Interviewer: The target is a FERM domain-containing protein, and the binder is a nanobody. Both are numbered straight along the chain.
Target: MTRTETLRVQRYLREKFGNEDFNVKERRPSDGTAEVLLDDEFIGVVYRDEDDGEVSFAFHMTILDMDLPSTS
Starting binder: EVQLVESGGGVVQPGGSLRLSCAASGSTSNINDMAWYRQAPGKQRELVALIASPGFIKSADSVKGRFTISRVNAKDTVYLQMNSLRPEDTALYYCYMDLVRRGSPDEYWGQGTLVTVSS

Predicted starting complex, target first:
């Protein structure tokens, strides 16, 4: 993903969820993907997809059972 | 600890085929994506192909139509089928896996398997 695309996705997430603590940064090495952080914690990956000249960005967030908060 | 073991590299003639495989050992809960990268002498490491859940696949333009990445859902294993090999495909091929972990990505790299395409 370009730097411009990364910043636009970051702005979209911040506006969509009402939260300025979303940060999107390019992965290393650059592979058309970006990491999504919330409060400096990794929460998922954005994949740039291009199909028939149409560009989209898929945000994948996997929530581990071990990371779910306890009820106590 | 997760360890990645590549296999399938070797010497092949132009136009030939090889199949690379990479298996993860250890605890491998919730793999986010798997990929193959390559690095030729004196060049930067580049993405060859990536596969992510749910079935997202991305390949470098230089290998499209010739290389196919795949995974086996019941195994933590990723394959790279390489067809119509060219001398410029000669490189050390690295397996990559990204496991989902709270706080930071948990990235693993294999040691590499050498592919040599020469007559």
């Amino acid at each position: 993903m370009t730097r411009t695309e990364t910043l636009r996705v970051q702005r979209y997430l911040r506006e969509k969820f009402g939260n300025e603590d979303f940060n999107v940064k390019e992965r290393r090495p650059s592979d058309g993907t970006a990491e999504v952080l919330l409060d400096d914690e990794f929460i998922g990956v954005v994949y740039r997809d291009e199909d028939d000249g149409e560009v989209s960005f898929a945000f994948h967030m996997t929530i581990l059972d071990m990371d779910l908060p306890s009820t106590s | 600890e997760v360890q990645l073991v590549e296999s399938g590299g070797g010497v092949v003639q132009p136009g030939g085929s090889l199949r690379l495989s990479c298996a993860a050992s250890g605890s491998t809960s919730n793999i986010n994506d798997m990929a193959w990268y390559r690095q030729a002498p004196g060049k930067q490491r580049e993405l060859v192909a990536l596969i992510a859940s749910p079935g997202f696949i991305k390949s470098a333009d230089s290998v499209k139509g010739r290389f196919t990445i795949s995974r086996v859902n019941a195994k933590d294993t990723v394959y790279l089928q390489m067809n119509s090999l060219r001398p410029e495909d000669t490189a050390l091929y690295y397996c990559y896996m990204d496991l989902v972990r709270r706080g930071s990505p948990d990235e693993y790299w294999g040691q590499g398997t050498l592919v040599t395409v020469s007559s």
Structures and binding effects alike are computed, sensible guesses from a prediction model rather than laboratory measurements. The first variant carries P54->T in CDR2 and S104->T in CDR3. What happens to binding of the target?

Designer: Binding probably stays level, so the starting design remains the running best. That design has no modelled placement clear enough to read, so there are no old contacts to compare. In the variant, T54 hydrogen-bonds to the target's H60 and rests against it, while T104 only grazes K25 and F42. Perhaps one small polar contact adds too little to matter.

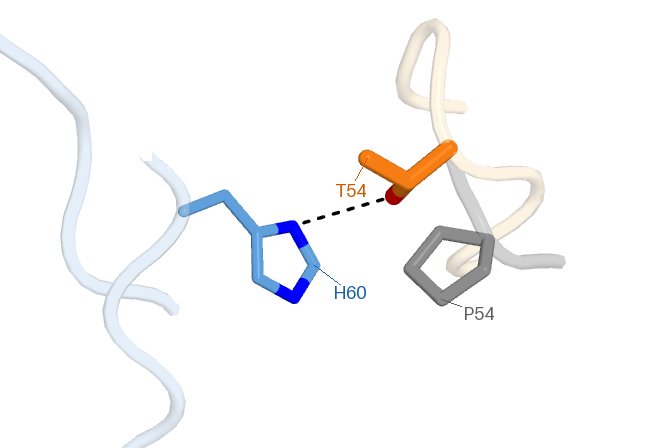
The P54->T swap beside target residue H60, with the old side chain in gray, the new one in orange and the target's residues in blue. Dashes in these pictures mark polar contacts in a single prediction; a bond that most other predictions lack is treated as absent in the text.

Interviewer: Next come N30->E in CDR1 and S104->D in CDR3. My supervisor wants this checked: is that version a better binder than the running best?

Designer: No, they're predicted to be on par, and the starting design stays. E30 lies against the target's L64, and D104 makes only slight contact with F42. Both new side chains are acidic and both neighbours are greasy, a pairing that likely offers little gain.

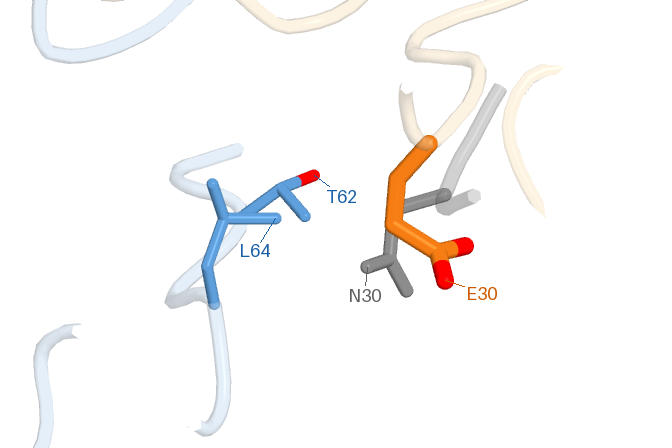
The N30->E swap near target residues T62 and L64.

Interviewer: Assess whether D33->Q in CDR1 together with K58->N in CDR2 damages binding to the target.

Designer: It does; binding is predicted to suffer, and neither swap is kept. The model gives no dependable placement before or after, so contacts can't explain the drop. What is certain is that each swap removes a charge, one negative and one positive. Either loss could be responsible.

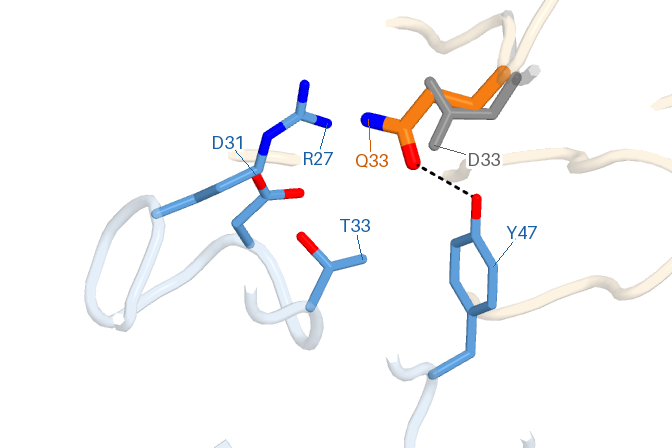
The D33->Q swap, drawn with target residues R27, D31, T33 and Y47.

Interviewer: Take K58->E in CDR2, on its own. Does it help or hurt?

Designer: It hurts, by prediction, so K58 stays. Again there is no trustworthy pose to read. The swap turns a positive side chain negative, and the target has acidic residues in this region, D31 and D49 among them. Repulsion is a plausible cause, but it is an inference from charge, not from a modelled contact.

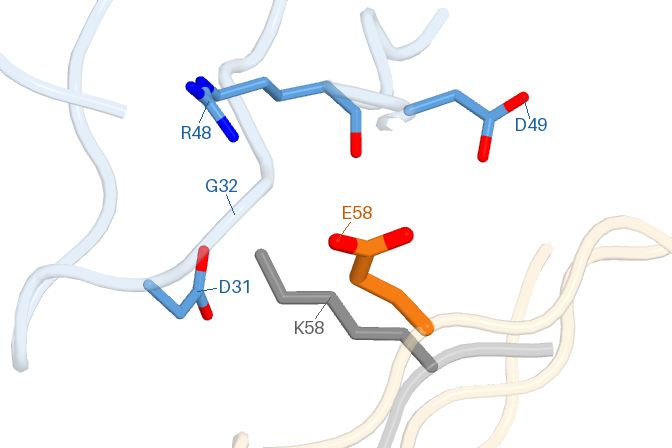
The K58->E swap, drawn with target residues D31, G32, R48 and D49.

Interviewer: Would L50->Y plus K58->L, both in CDR2, disrupt binding to the target?

Designer: Yes, binding is expected to be disrupted, and the starting design is still the running best. No contacts can be read reliably on either side. L50 becomes larger and aromatic, while position 58 loses its positive charge once more. That charge loss may contribute, since the other swaps at 58 share it, but this pair can't separate the two effects.

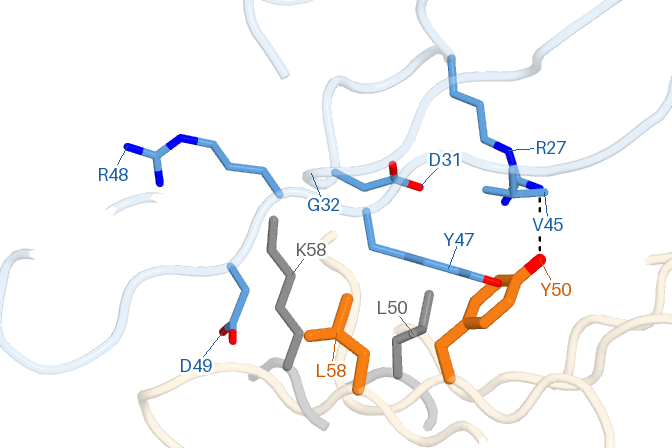
The L50->Y and K58->L swaps, drawn with target residues including D31, Y47, R48 and D49.

Interviewer: What happens to binding when the binder carries just L50->S?

Designer: Binding probably deteriorates, so L50 is retained. The pose is too uncertain to show what the leucine was touching. Serine is smaller and polar, so the likeliest loss is greasy bulk, though that rests on the side chains alone.

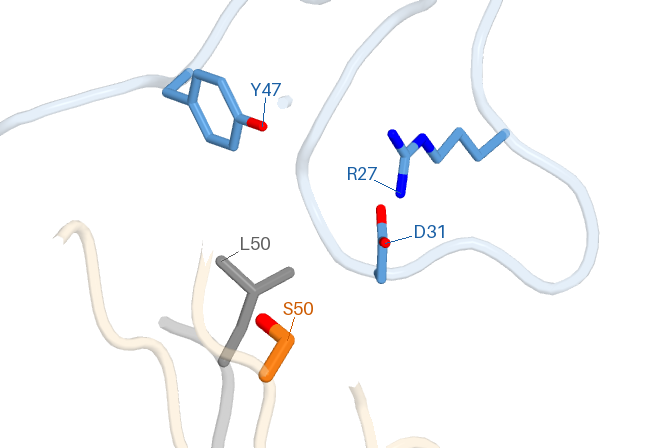
The L50->S swap, drawn with target residues R27, D31 and Y47.

Interviewer: Now two CDR3 swaps together, D98->R and P105->L. Is this version a better binder than the running best?

Designer: Yes, it's the better binder by prediction, and by a large margin. Both swaps are carried forward. The contacts can now be read: R98 hydrogen-bonds to the target's T33, despite sitting near the like-charged R27, and L105 lies against E35 and F42. A greasy leucine plausibly suits F42, but the pair came together, so neither swap can claim the gain.

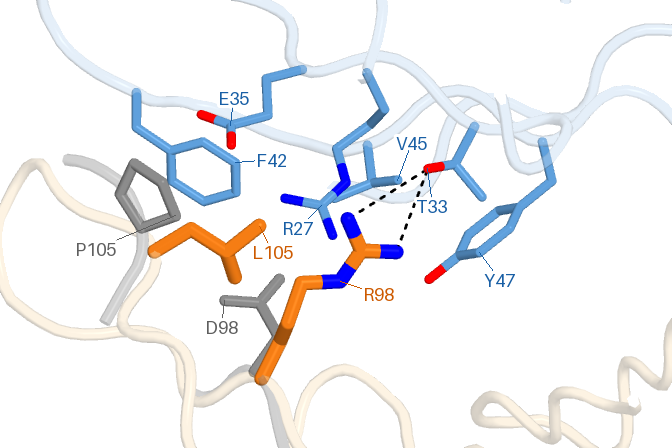
The D98->R and P105->L swaps near target residues R27, T33, E35 and F42.

Interviewer: Assess whether N32->Q in CDR1 damages binding to the target.

Designer: It doesn't; binding is predicted to improve, and Q32 joins the running best. N32 had a hydrogen bond to the target's Y47. Q32 keeps it, adds one to T62 and another to the backbone of H60, and covers V45. K58 loses its bond to the backbone of R48, evidently a tolerable price. Glutamine has the same amide on a longer side chain, which probably explains the wider reach.

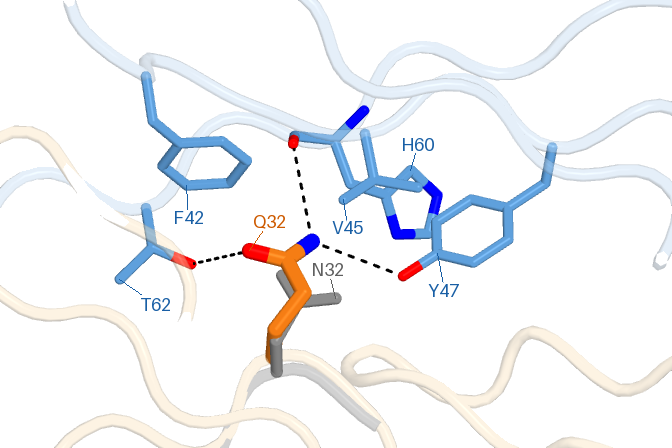
The N32->Q swap near target residues V45, Y47, H60 and T62.

Interviewer: A52->T, in CDR2: does it help or hurt?

Designer: Neither, as far as the prediction can tell, so A52 stays. The alanine rests on the target's Y47. The threonine does too, and also touches and hydrogen-bonds to H60. K58 even picks up contact with G32 and a bond to the backbone of R48. On paper that is all gain, and the contacts don't explain why the ranking fails to move.

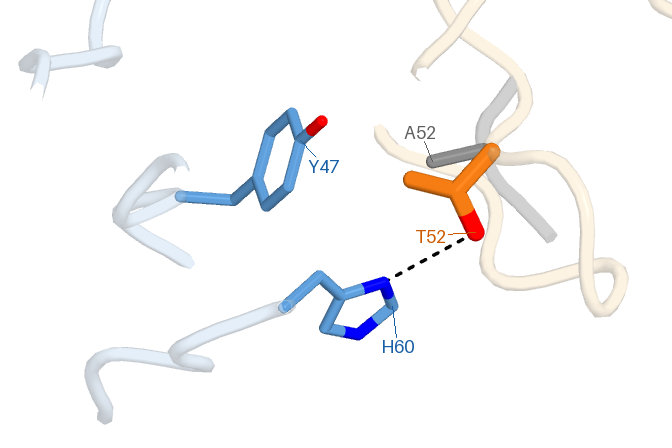
The A52->T swap beside target residues Y47 and H60.

Interviewer: Would R98->I in CDR3 disrupt binding to the target?

Designer: Yes, binding is predicted to be disrupted, so R98 stays. The arginine's hydrogen bond to T33 disappears, and I98 does little more than brush R27. Nearby, the binder's E107 also loses its salt bridge with R27. Isoleucine's side chain can't hydrogen-bond, which likely accounts for at least part of the loss.

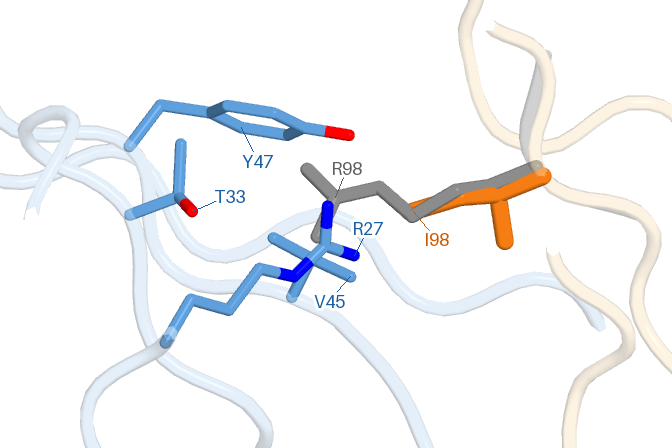
The R98->I swap near target residues R27, T33, V45 and Y47.

Interviewer: What happens to binding when R98->E and L105->A, both in CDR3, go in together?

Designer: Binding probably deteriorates, and neither is kept. E98 forms a salt bridge with the target's R27 and touches F42, but it gives up the bond to T33 and sits near the like-charged E35. A105 still meets F42 but no longer E35. Elsewhere, D33 gains a salt bridge with R27 as E107 loses one, Q32 reaches F42 and Y37 reaches P29. The smaller alanine and the repulsion from E35 are both plausible culprits.

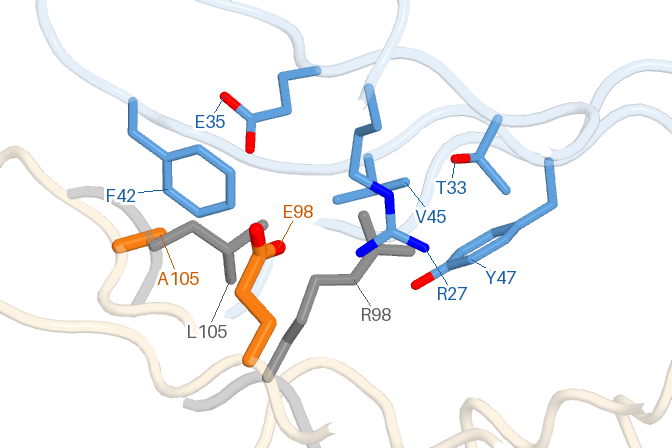
The R98->E and L105->A swaps near target residues R27, T33, E35 and F42.

Interviewer: Is a version with N30->R in CDR1 and V100->S in CDR3 a better binder than the running best?

Designer: No, it's predicted to be a poorer binder, and both positions revert. R30 touches L64 just as N30 did. V100, however, covers the target's F42, T62 and L64, and S100 keeps only T62. R102 also loses its contact with M66. A small polar serine probably suits this greasy patch less well, though the arginine at 30 isn't cleared of blame.

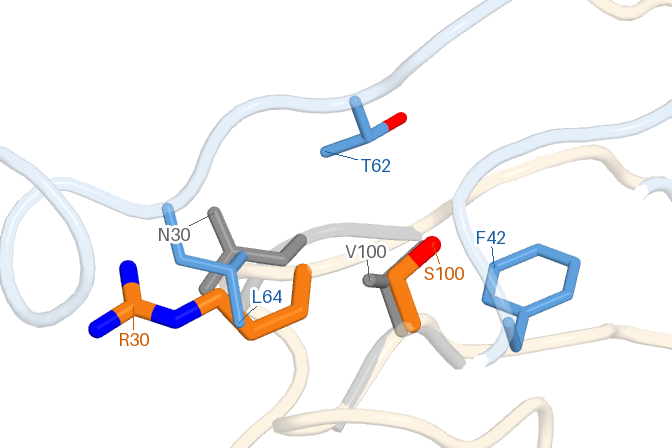
The N30->R and V100->S swaps near target residues F42, T62 and L64.

Interviewer: Assess whether P54->V in CDR2 with G103->M in CDR3 damages binding.

Designer: It doesn't; binding looks stable in the prediction, and the running best is unchanged. V54 sits more firmly against H60 than P54 did. M103 keeps the backbone-to-backbone hydrogen bond with the target's F42 and adds contact with E41. K58 now touches D31 and G32. Against that, Q32 loses its bonds to T62 and the backbone of H60, and F56 trades H60 for R48. Gains and losses may simply cancel.

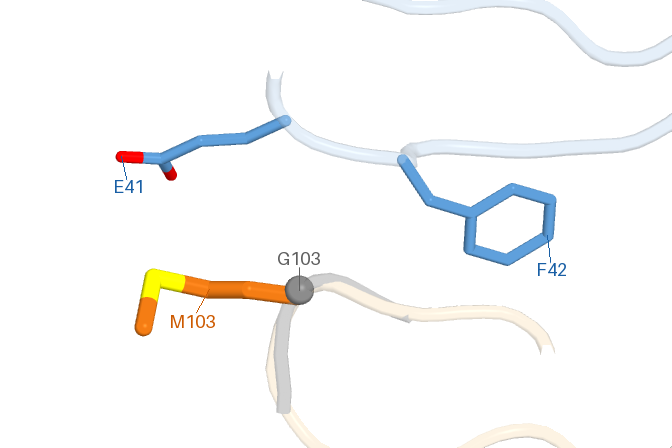
The G103->M swap near target residues E41 and F42.

Interviewer: F56->Y in CDR2 and R102->E in CDR3, as a pair. Help or hurt?

Designer: They hurt, by prediction, so F56 and R102 stay. Y56 keeps the phenylalanine's contacts with Y47, D49 and H60 and adds a hydrogen bond to the backbone of R48. R102 has a salt bridge with the target's D67, whereas E102 puts a negative charge near that same aspartate, keeping only the contact with M66. The charge reversal is the likelier cause, but the pair doesn't prove it.

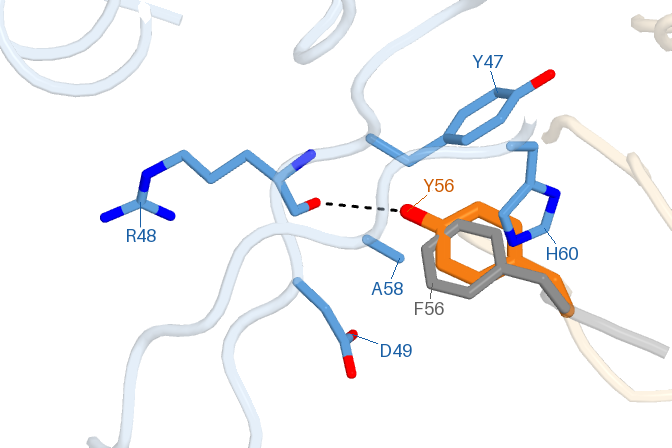
The F56->Y swap near target residues Y47, R48, D49 and H60.

Interviewer: Would Y96->K and E107->Y, both in CDR3, disrupt binding to the target?

Designer: No, the pair is predicted to enhance binding, and both swaps are carried forward. Y96 hydrogen-bonds to the target's R27, while K96 forms a salt bridge with D31 instead. E107 has a salt bridge with R27; Y107 rests against R27 and hydrogen-bonds to E35. R98 is also no longer crowded by R27's like charge. Lysine opposite an aspartate is sound charge pairing, but the two swaps share the credit.

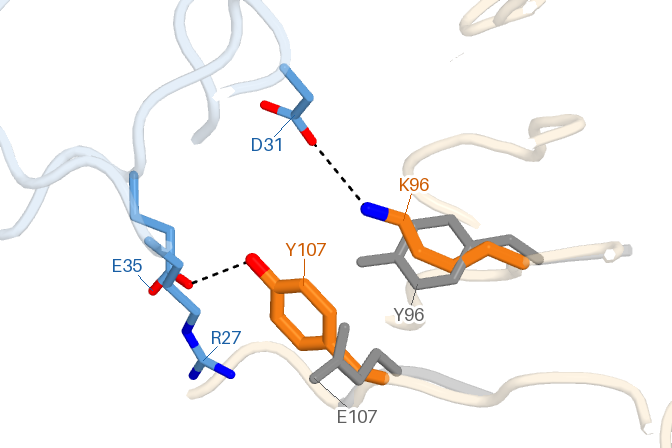
The Y96->K and E107->Y swaps near target residues R27, D31 and E35.

Interviewer: What happens to binding when the binder carries Q32->N in CDR1 and R101->V in CDR3?

Designer: Binding probably deteriorates, so Q32 and R101 stay. N32 holds the bonds to Y47 and T62 but loses the contact with V45 and the bond to the backbone of H60. Position 101 makes only faint contact with L64 either way. The shorter amide is the likelier cause, in line with the earlier gain from N32->Q.

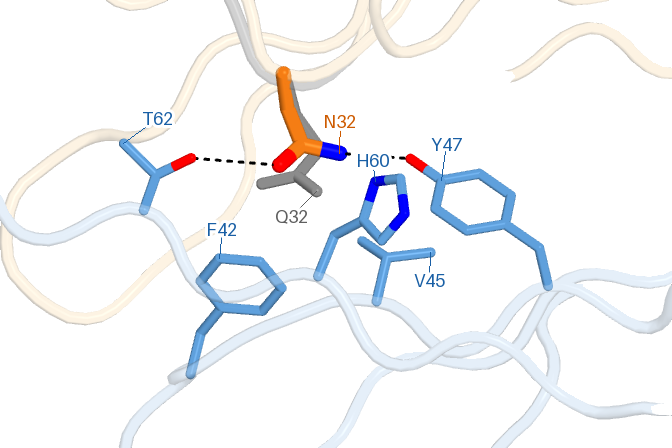
The Q32->N swap near target residues V45, Y47, H60 and T62.

Interviewer: Here is L105->A in CDR3 by itself. Is it a better binder than the running best?

Designer: No, it's predicted to be a poorer binder, and L105 stays. A105 still touches F42 but gives up E35. R98 responds with a salt bridge to E35 and contact with V45, yet the ranking still falls. Lost greasy bulk is the likely reason, and here no second swap clouds the result.

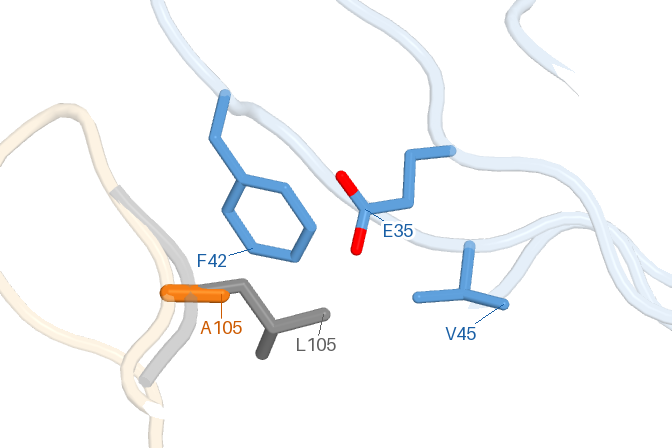
The L105->A swap near target residues E35, F42 and V45.

Interviewer: Assess whether R98->D with Y107->D, both in CDR3, damages binding.

Designer: It does; binding is predicted to suffer, and neither is kept. D98 gains a salt bridge with R27 but loses the bond to T33. D107 has no lasting contact, where Y107 had met both R27 and E35. D33 gains a salt bridge with R27 and L50 touches D31, but Y37 leaves D31 for P29 and F56 loses H60. Losing the aromatic ring at 107 may matter, though the pair leaves that open.

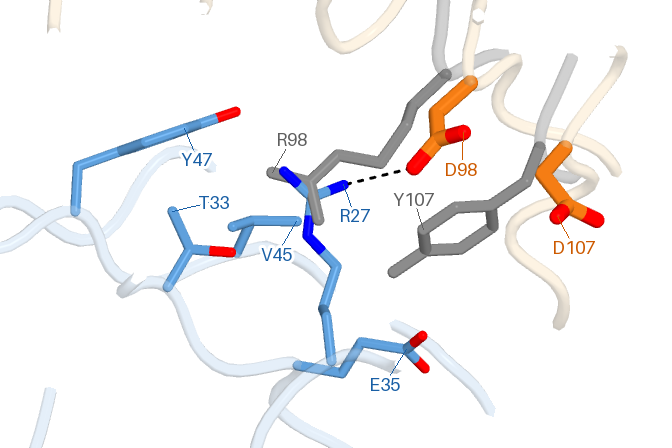
The R98->D and Y107->D swaps near target residues R27, T33 and E35.

Interviewer: Which design is the overall best?

Designer: The one carrying D98->R, P105->L, N32->Q, Y96->K and E107->Y. It is predicted to bind far better than the starting design, and its modelled interface is confident.
Best binder: EVQLVESGGGVVQPGGSLRLSCAASGSTSNIQDMAWYRQAPGKQRELVALIASPGFIKSADSVKGRFTISRVNAKDTVYLQMNSLRPEDTALYYCKMRLVRRGSLDYYWGQGTLVTVSS

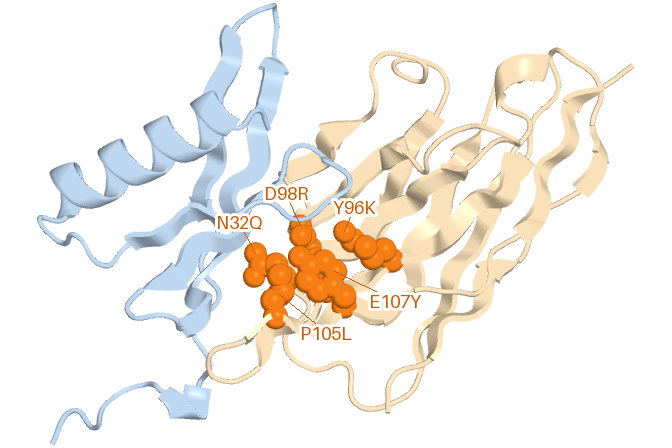
The whole complex, with the target in pale blue, the binder in pale orange, and the side chains that differ from the start as orange spheres.

Interviewer: So what does this target want from a binder?

Designer: The predictions favor a CDR3 that mixes grease with well-placed charge. Position 105 wants leucine against F42 and E35; alanine alone is enough to weaken it. Position 98 favors arginine, bonded to T33. Isoleucine fails there alone, and glutamate and aspartate fail in pairs despite bridging R27, so a new salt bridge is no guarantee.

Position 32 wants glutamine, whose reach across V45, Y47, H60 and T62 beats asparagine's. At 50, leucine rests on Y47, and serine is worse. Position 58 is best left as lysine: glutamate hurts alone, and asparagine and leucine appear only in losing pairs, though the final model shows no lysine contact to explain it.

Other lessons are less certain because swaps came together. Lysine at 96 facing D31 and tyrosine at 107 facing R27 and E35 look favorable as a pair. Valine at 100 suits the patch of F42, T62 and L64, and arginine at 102 suits D67; serine and glutamate there are best avoided. Positions 52 and 54 seem tolerant, but extra contacts there bring no predicted gain.